Residue replacements in a minibinder against an Oceanidesulfovibrio CULT domain

The target was a CULT domain-containing protein from Oceanidesulfovibrio.

Target sequence: MTFDDQPCAHLRQLLEDADTPTAPPLDDVDYEDETETSDSGGNILRCRSCGHAITKASFRTQKGGRHCHVFCNPSGIVFEIGIFSAAPGAALTGQPSSEFTWFPEHSWRIAVCGSCLVHLGWIWSGPAGMFYGLVLNMLVEDS

Starting binder: MTRAVRVFLEMIRILERRNTPRSREILKEALKLYAEYLLAFNGVGDLKYIYREMRKIYRKIQQ

In silico complex, binder last:
């Protein structure tokens, strides 16, 4: 606990450095990753920021014939995402939207780490069901 | 991770550590605004509004 002497200085510096951009409270989605059956589904993929188990290798899948996709969002940020059928360690936040969707006929919703809340990607929902697109450089795979 | 995400998460952590009735109300505001920020980052919303609201939360954290 180290903000006592100058509790505002660190936060003020972060705000002054901030240049971009928000949504409503997180629903308490399913986050029971510690019951582990890690061997049955391949390696665990964890949040790079906090180590929380997010998904596993057996949940990798494809959309449009590819697992890995590169997109640019409206703010000009390039994301390399991987497609997963499930992400039990992620939590969903914000309203669903179809605006600027990368996958035709799918709406998206923000996905964050269920533990530390860092942005990890999106869930996409459409006629054939749903899938996650997770930012690959925000995940670390157990070896 | 953008600088704005780092600021939001730091404010959230501070508010969680305080864990008073007042800080829990501010935390609800911060979490809602964080989700709005992530939507605006994806083109849905108004970034100028989000940054103004971030500053208001920052001031509330100081009180």

Every structure and binding effect described here was predicted by computation, and none was measured.

Computationally, the binder carrying p.Glu36Val + p.Tyr37Arg + p.Leu38Lys bound far less well than the starting sequence, which remained the working design. It could not be placed reliably on the target. Of these second-helix residues, only Leu38 had made steady contact, against the target's Ile110 and His119. A charge there could be costly, but this design could not separate the replacements.

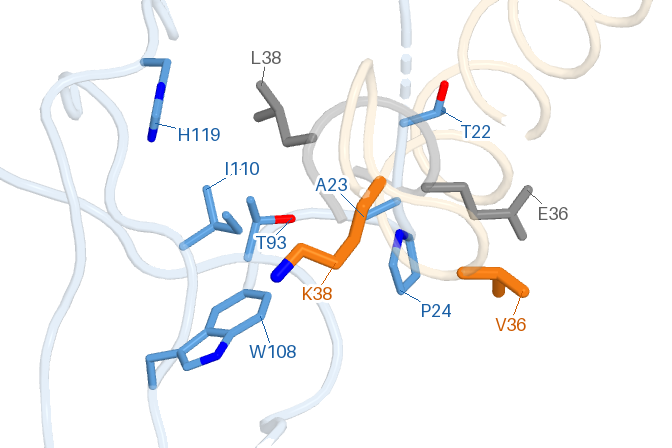
Binder p.Leu38Lys and p.Glu36Val laid onto the earlier pose near target Thr93, Trp108, Ile110 and His119, with old side chains gray, new ones orange and target residues blue. Dashes in these pictures mark polar contacts in a single prediction; some don't hold up in repeat predictions, and the text doesn't count them.

With p.Val5Glu + p.Ala30Leu + p.Val44Ile introduced, predicted affinity rose, and this became the working design. In the first helix, Val5 had only grazed the target's Val118, whereas Glu5 hydrogen-bonded to the backbone of its His119. Position 30 made no steady contact either way. In a binder loop, Ile44 kept valine's contact with target Trp108 but not with Glu99. The binder also shifted, bringing its Leu39 against target Ile110. The hydrogen bond may have helped, though no replacement was isolated.

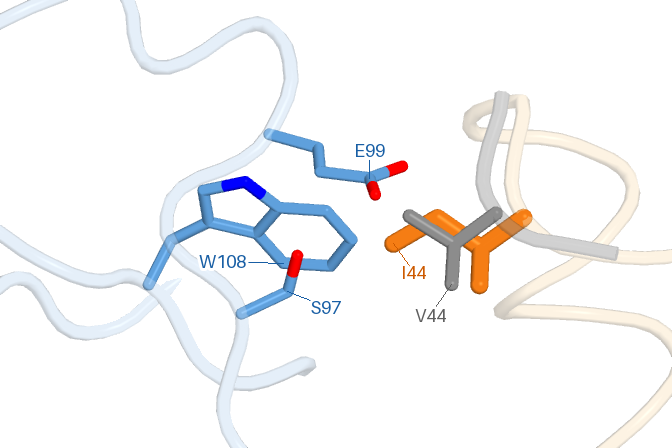
Binder p.Val44Ile with target Ser97, Glu99 and Trp108.

If tested, p.Ala35Gln should come out far behind the working design. Ala35, in the second helix, had lightly brushed the target's Thr93, Gly94 and Ile110. Glutamine hydrogen-bonded to Thr93 and lay against Gly94, so the new contacts alone did not explain the loss. Perhaps the space suited only a small side chain.

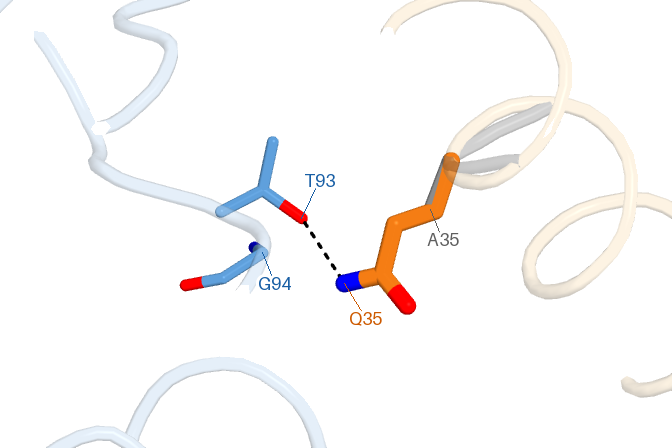
Binder p.Ala35Gln by target Thr93 and Gly94, with the old binder laid onto the new pose.

With p.Ala35Glu, the modelled binder held the target much less firmly. Going beyond alanine's light contacts, glutamate hydrogen-bonded to the target's Thr93 and Gly94 backbone, and the binder moved. Since neutral glutamine had also fared badly, size or the cost of stripping water from a polar group seemed a likelier cause than charge alone.

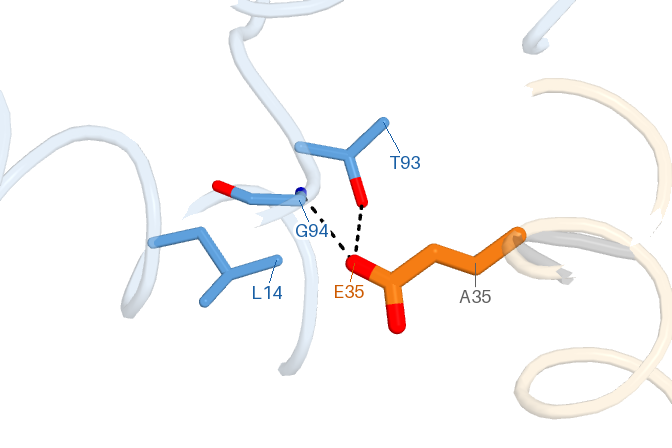
Binder p.Ala35Glu by target Leu14, Thr93 and Gly94, with the old binder laid onto the new pose.

The p.Leu39Phe + p.Phe41Met + p.Asn42Gln variant was predicted to engage the target far more weakly than the working design. At this end of the second helix, Phe39 kept leucine's contact with target Trp108 but traded Gly94 and Ile110 for Ser97. Met41 preserved the backbone hydrogen bonds to target Asn73 and Ser75 and the contact with Ile77, but lost Phe79. Gln42 still met target Trp108 and Trp122, while its hydrogen bond moved from Trp122 to Asn73. Poorer nonpolar packing was a plausible cause, with no single replacement implicated.

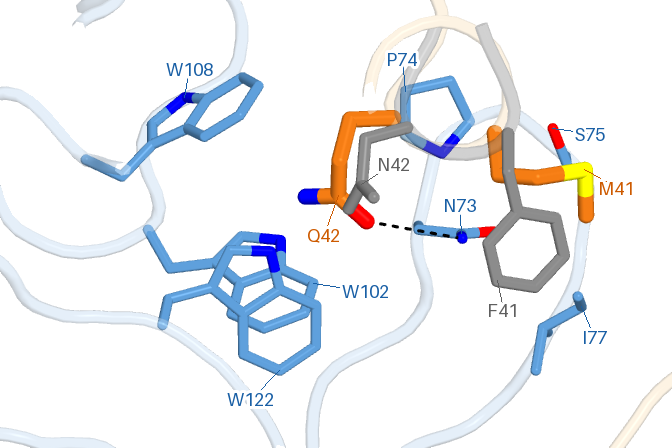
Binder p.Asn42Gln and p.Phe41Met with target Asn73, Ser75, Ile77, Trp108 and Trp122.

In the calculations, the binder carrying p.Leu38Val bound much worse than the working design and found no dependable position. Valine is still hydrophobic, but it is shorter and less comfortable in a helix, and may not have reached the target's Ile110 and His119 as leucine had. Together with the earlier lysine variant, this suggested a need for both reach and nonpolar character.

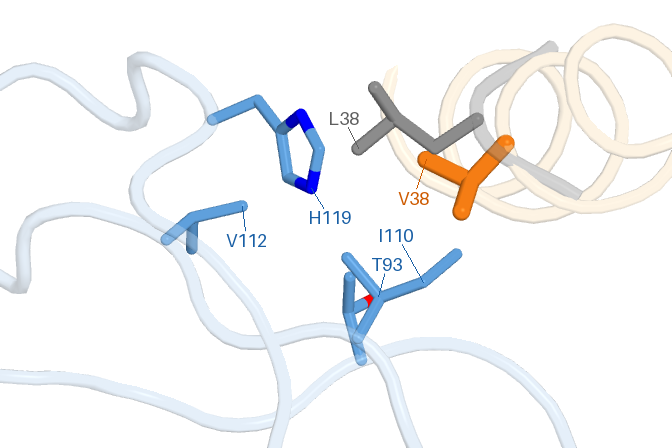
Binder p.Leu38Val laid onto the earlier pose near target Thr93, Ile110, Val112 and His119.

With p.Glu16Lys introduced, computed affinity held about steady, and the working design was kept. Glu16, in the first helix, had no lasting target contact, and after a shift in pose lysine only skimmed the target's Ser115 and Leu117. This position was apparently peripheral enough to accept either charge.

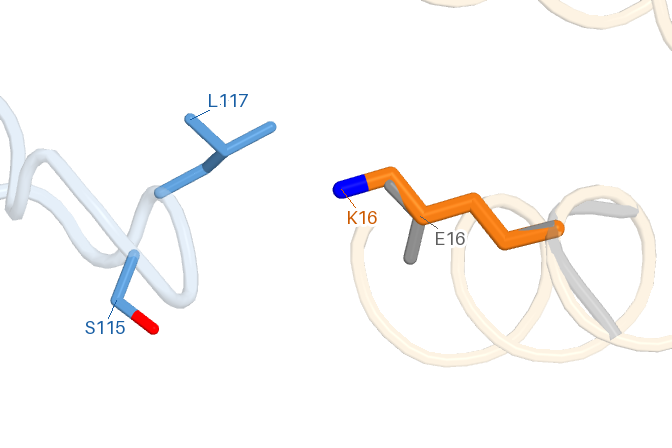
Binder p.Glu16Lys near target Ser115 and Leu117, with the old binder laid onto the new pose.

Put to the test, p.Ala35Asn would be expected to trail the working design by a wide margin. Where alanine had made only glancing contact, asparagine hydrogen-bonded to the target's Thr93 and Gly94 backbone, and the binder shifted. Even this shorter polar side chain apparently cost more to accommodate than its hydrogen bonds repaid.

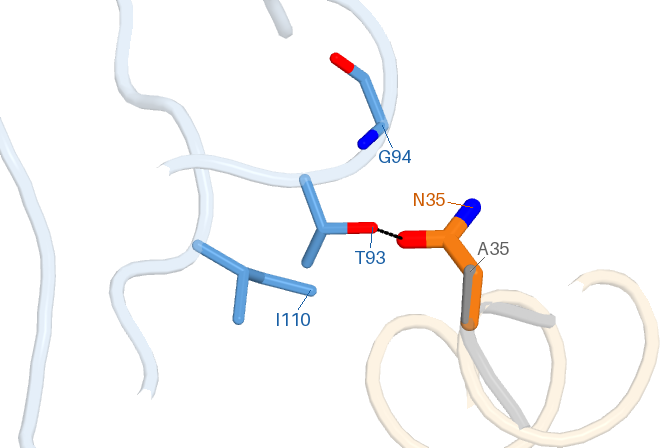
Binder p.Ala35Asn by target Thr93, Gly94 and Ile110, with the old binder laid onto the new pose.

With p.Leu39Asn, the binder was predicted to hold the target more firmly, and the replacement entered the working design. Leucine had rested against the target's Gly94, Trp108 and Ile110. Asparagine kept Gly94 and hydrogen-bonded to the backbone of Gln95, suggesting that a compact amide suited this target loop. As the pose adjusted, binder Asn42 switched its hydrogen bond from target Trp122 to Asn73, and the backbone of binder Ile44 bonded to target Glu99. Binder Met1 and Phe41 lost their packing against target Val118 and Phe79, respectively. The gain may have reflected this whole rearrangement.

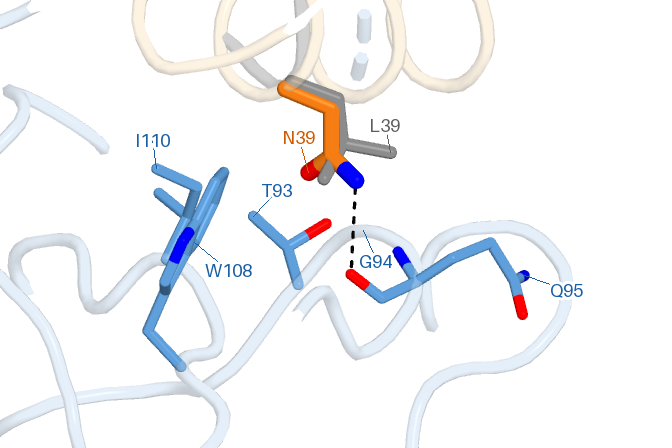
Binder p.Leu39Asn among target Gly94, Gln95, Trp108 and Ile110, with the old binder laid onto the new pose.

The p.Leu27Glu + p.Ile50Val + p.Met54Leu variant engaged the target much less strongly in the model than the working design did. Positions 27 and 50, in the second and third helices, made no steady target contact before or after, while Leu54 lost methionine's contact with the target's Leu15. The binder shifted and regained some earlier contacts, but its Asn39 and Asn42 lost their hydrogen bonds to target Gln95 and Asn73. The replacements may have acted indirectly, by disturbing the binder's own helix packing.

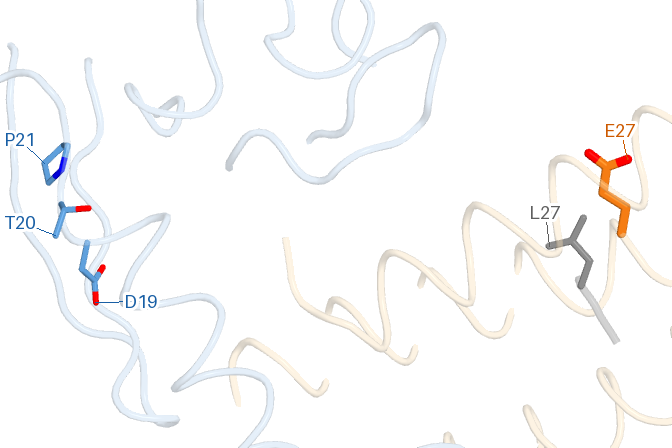
Binder p.Leu27Glu near target Asp19, Thr20 and Pro21.

Computationally, the binder carrying p.Leu31Glu + p.Ala35Lys + p.Arg52His compared very unfavorably with the working design, and its placement was uncertain. Leu31 had grazed the target's Leu117, Ala35 now sat against its Thr93, and Arg52 in the third helix had no steady partner on the target. Given the other results at position 35, lysine was a natural suspect, although its companions could have contributed.

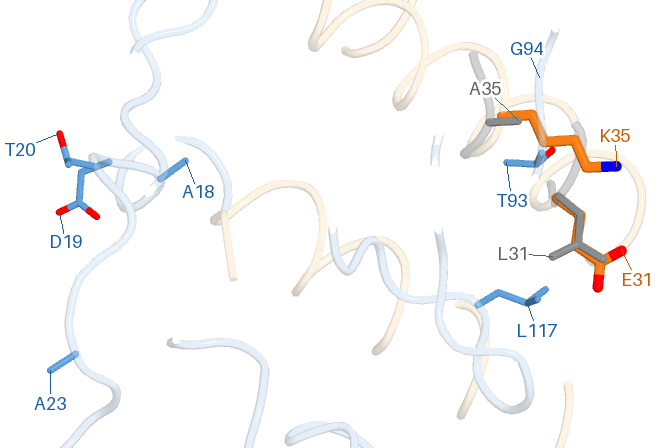
Binder p.Leu31Glu and p.Ala35Lys near target Asp19, Thr93, Gly94 and Leu117.

With p.Arg59Lys introduced, predicted affinity was essentially unchanged, and the working design stood. The pose shifted, but neither side chain at this third-helix position made steady contact with the target. Keeping a positive charge away from the interface presumably changed little that mattered.

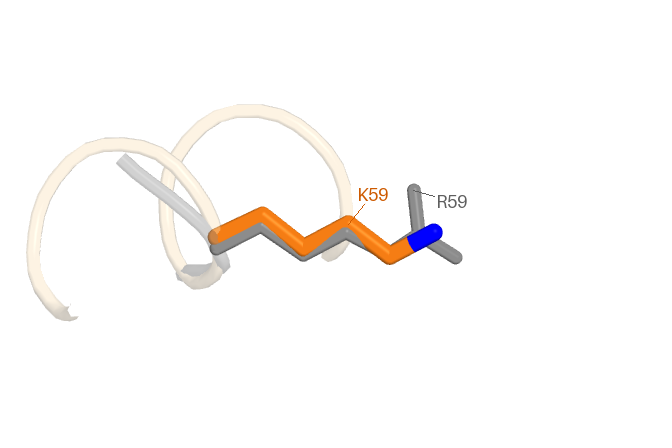
Binder p.Arg59Lys, with the old binder laid onto the new pose and no target residue close enough to draw.

If tested, p.Met54Val should come out roughly level with the working design, which kept its methionine. The binder shifted, and valine gave up the contact with the target's Leu15. That contact therefore seemed dispensable, and its loss was unlikely by itself to explain the earlier result for the variant containing Leu54.

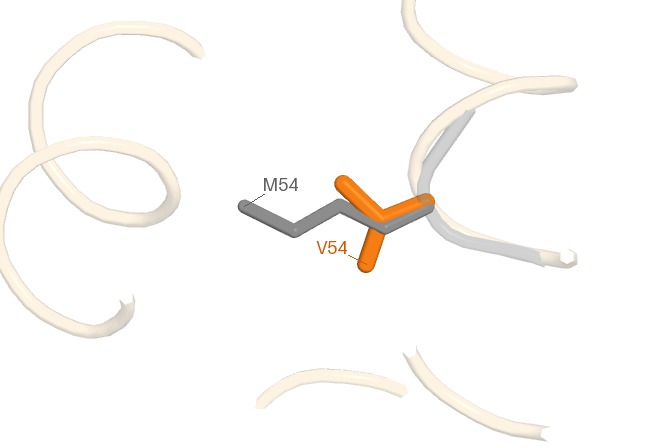
Binder p.Met54Val, with the old binder laid onto the new pose and no target residue within drawing range.

With p.Met1Ile + p.Phe41Glu + p.Ile50Thr, the binder's predicted hold on the target was far weaker, and no trustworthy pose emerged. Met1 had only brushed the target's Ser49 and Val118, and Ile50 had no steady target contact. Phe41 had lain against target Ser75 and Ile77 while its backbone bonded to Asn73 and Ser75. A carboxylate would poorly replace that ring, though the polar Thr50 might also have loosened the binder's fold.

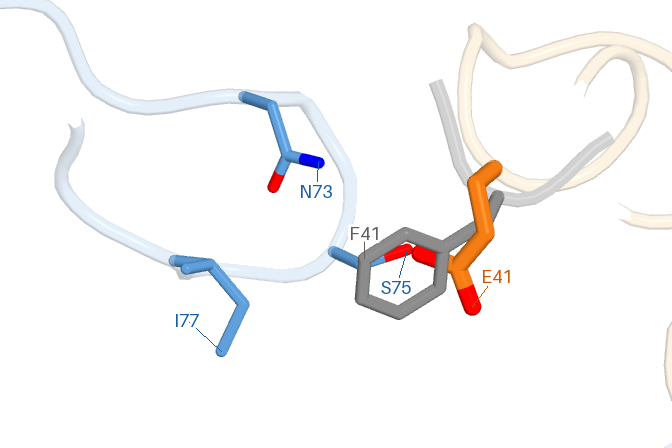
Binder p.Phe41Glu laid onto the earlier pose near target Asn73, Ser75 and Ile77.

The p.Leu9Ala variant was computed to engage the target far less strongly than the working design. From the first helix, Leu9 had covered the target's Leu117 and Val118. Alanine made no steady contact, and as the binder moved, its Ile12 also left Leu117. This exposed hydrophobic loop apparently needed a sizeable nonpolar partner.

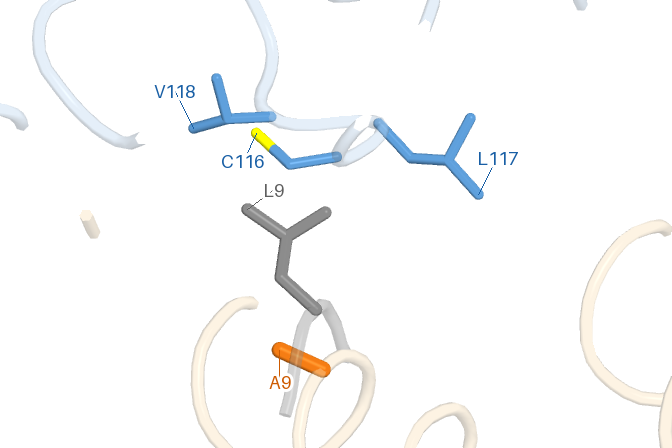
Binder p.Leu9Ala with target Cys116, Leu117 and Val118.

By prediction, the binder carrying p.Leu9Met bound comparably to the working design, and leucine was retained. Methionine preserved the contacts with the target's Leu117 and Val118. Here too the pose shifted and binder Ile12 lost Leu117, which pointed to the missing bulk at position 9 as the main problem with alanine.

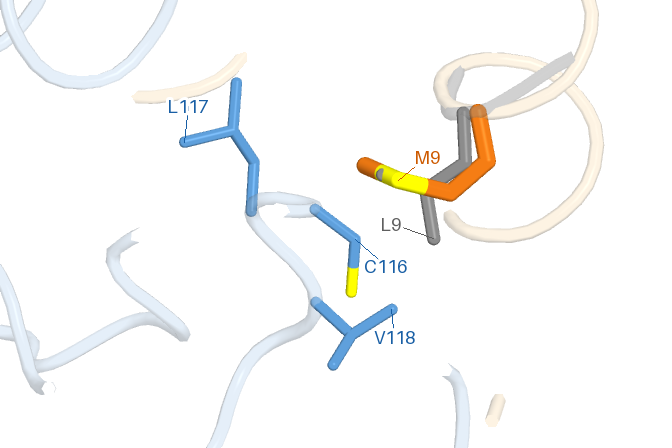
Binder p.Leu9Met by target Cys116, Leu117 and Val118, with the old binder laid onto the new pose.

With p.Asn42Tyr introduced, modelled affinity fell sharply. Asn42 had nestled against the target's Trp108, Ile110 and Trp122 while hydrogen-bonding to its Asn73. In a shifted pose, tyrosine kept only Trp122 of these and reached Phe79 and His119 instead. The ring was probably too large for the niche that asparagine had filled.

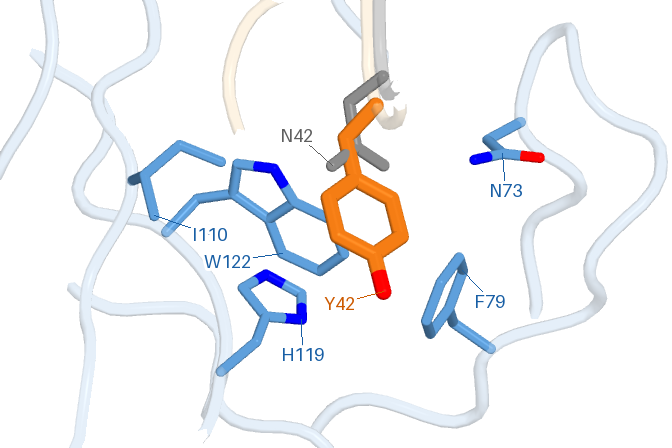
Binder p.Asn42Tyr among target Asn73, Phe79, Ile110, His119 and Trp122, with the old binder laid onto the new pose.

In a test, p.Tyr37Lys would be expected to fall well behind the working design. The variant could not be positioned with confidence, yet Tyr37 had made no steady target contact, so the contacts did not explain the result. The ring may have supported the binder's own structure.

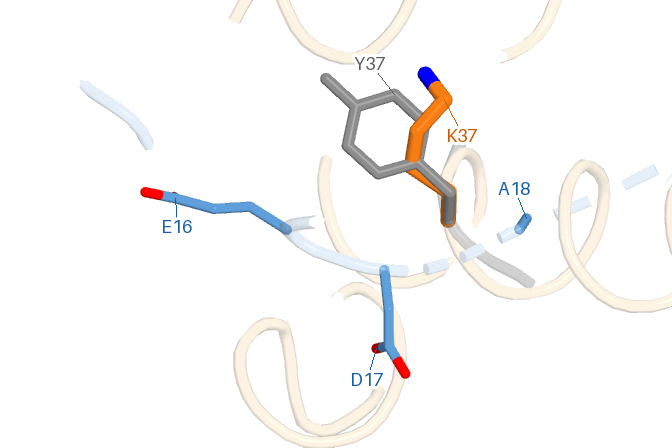
Binder p.Tyr37Lys laid onto the earlier pose near target Glu16, Asp17 and Ala18.

With p.Tyr37Arg, the binder was predicted to hold the target far less firmly, again without a reliable pose or a lost tyrosine contact to account for it. Neither positive side chain substituted for the ring, despite the target's nearby Glu16 and Asp17. This replacement alone could thus have accounted for the first design's outcome, leaving the effect of Lys38 unresolved.

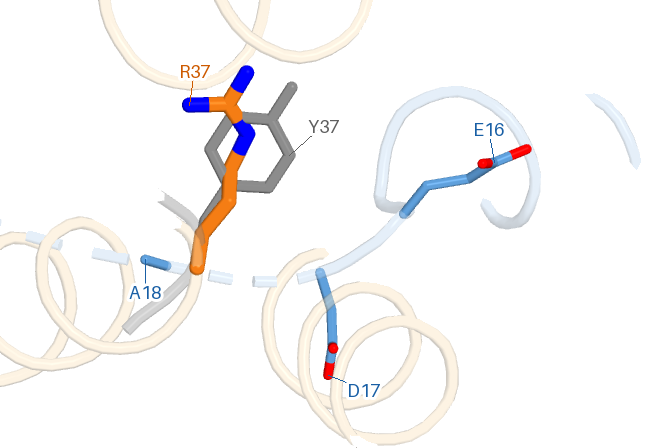
Binder p.Tyr37Arg laid onto the earlier pose near target Glu16, Asp17 and Ala18.

The best design overall carried p.Val5Glu + p.Ala30Leu + p.Leu39Asn + p.Val44Ile. It had a confidently modelled interface and was predicted to bind far better than the starting sequence.

Final binder: MTRAERVFLEMIRILERRNTPRSREILKELLKLYAEYLNAFNGIGDLKYIYREMRKIYRKIQQ

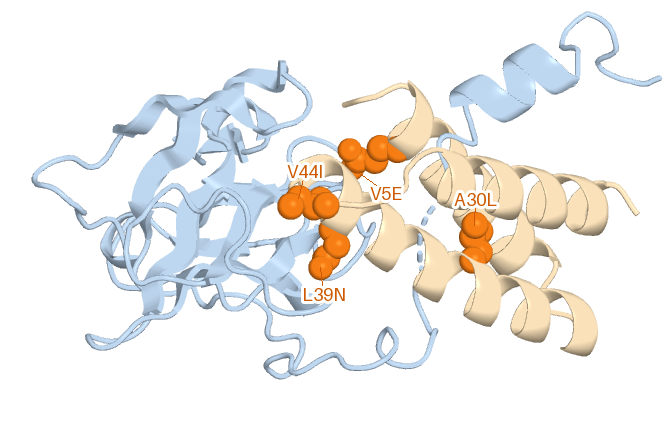
The whole final complex, with the target pale blue, the binder pale orange and side chains that differ from the start as orange spheres.

The predictions favored nonpolar cover for the target's Leu117 and Val118, with leucine or methionine at binder position 9. Binder Ile12 and Tyr34 also met Leu117, the tyrosine hydrogen-bonding to its backbone. Along the second helix, they favored a small alanine at 35 against target Thr93, leucine at 38 against Ile110 and His119, and compact asparagines at 39, for the Gln95 backbone, and at 42, for Asn73 beside Trp108 and Trp122. Binder Phe41 against target Ile77, Glu5 bonded to the His119 backbone and Ile44 against Glu99 and Phe100 also carried the interface, though none was varied alone. Binder Arg3 and Val7, never varied, rested against target Leu14.

The predictions disfavored larger polar residues at binder position 35, even when they added hydrogen bonds, as well as shorter side chains at 9 or 38 and a bulky ring at 42. They also argued against trading Tyr37 for a positive residue, although it made no steady target contact. Positions 16, 54 and 59 tolerated the single replacements tried, without predicted benefit.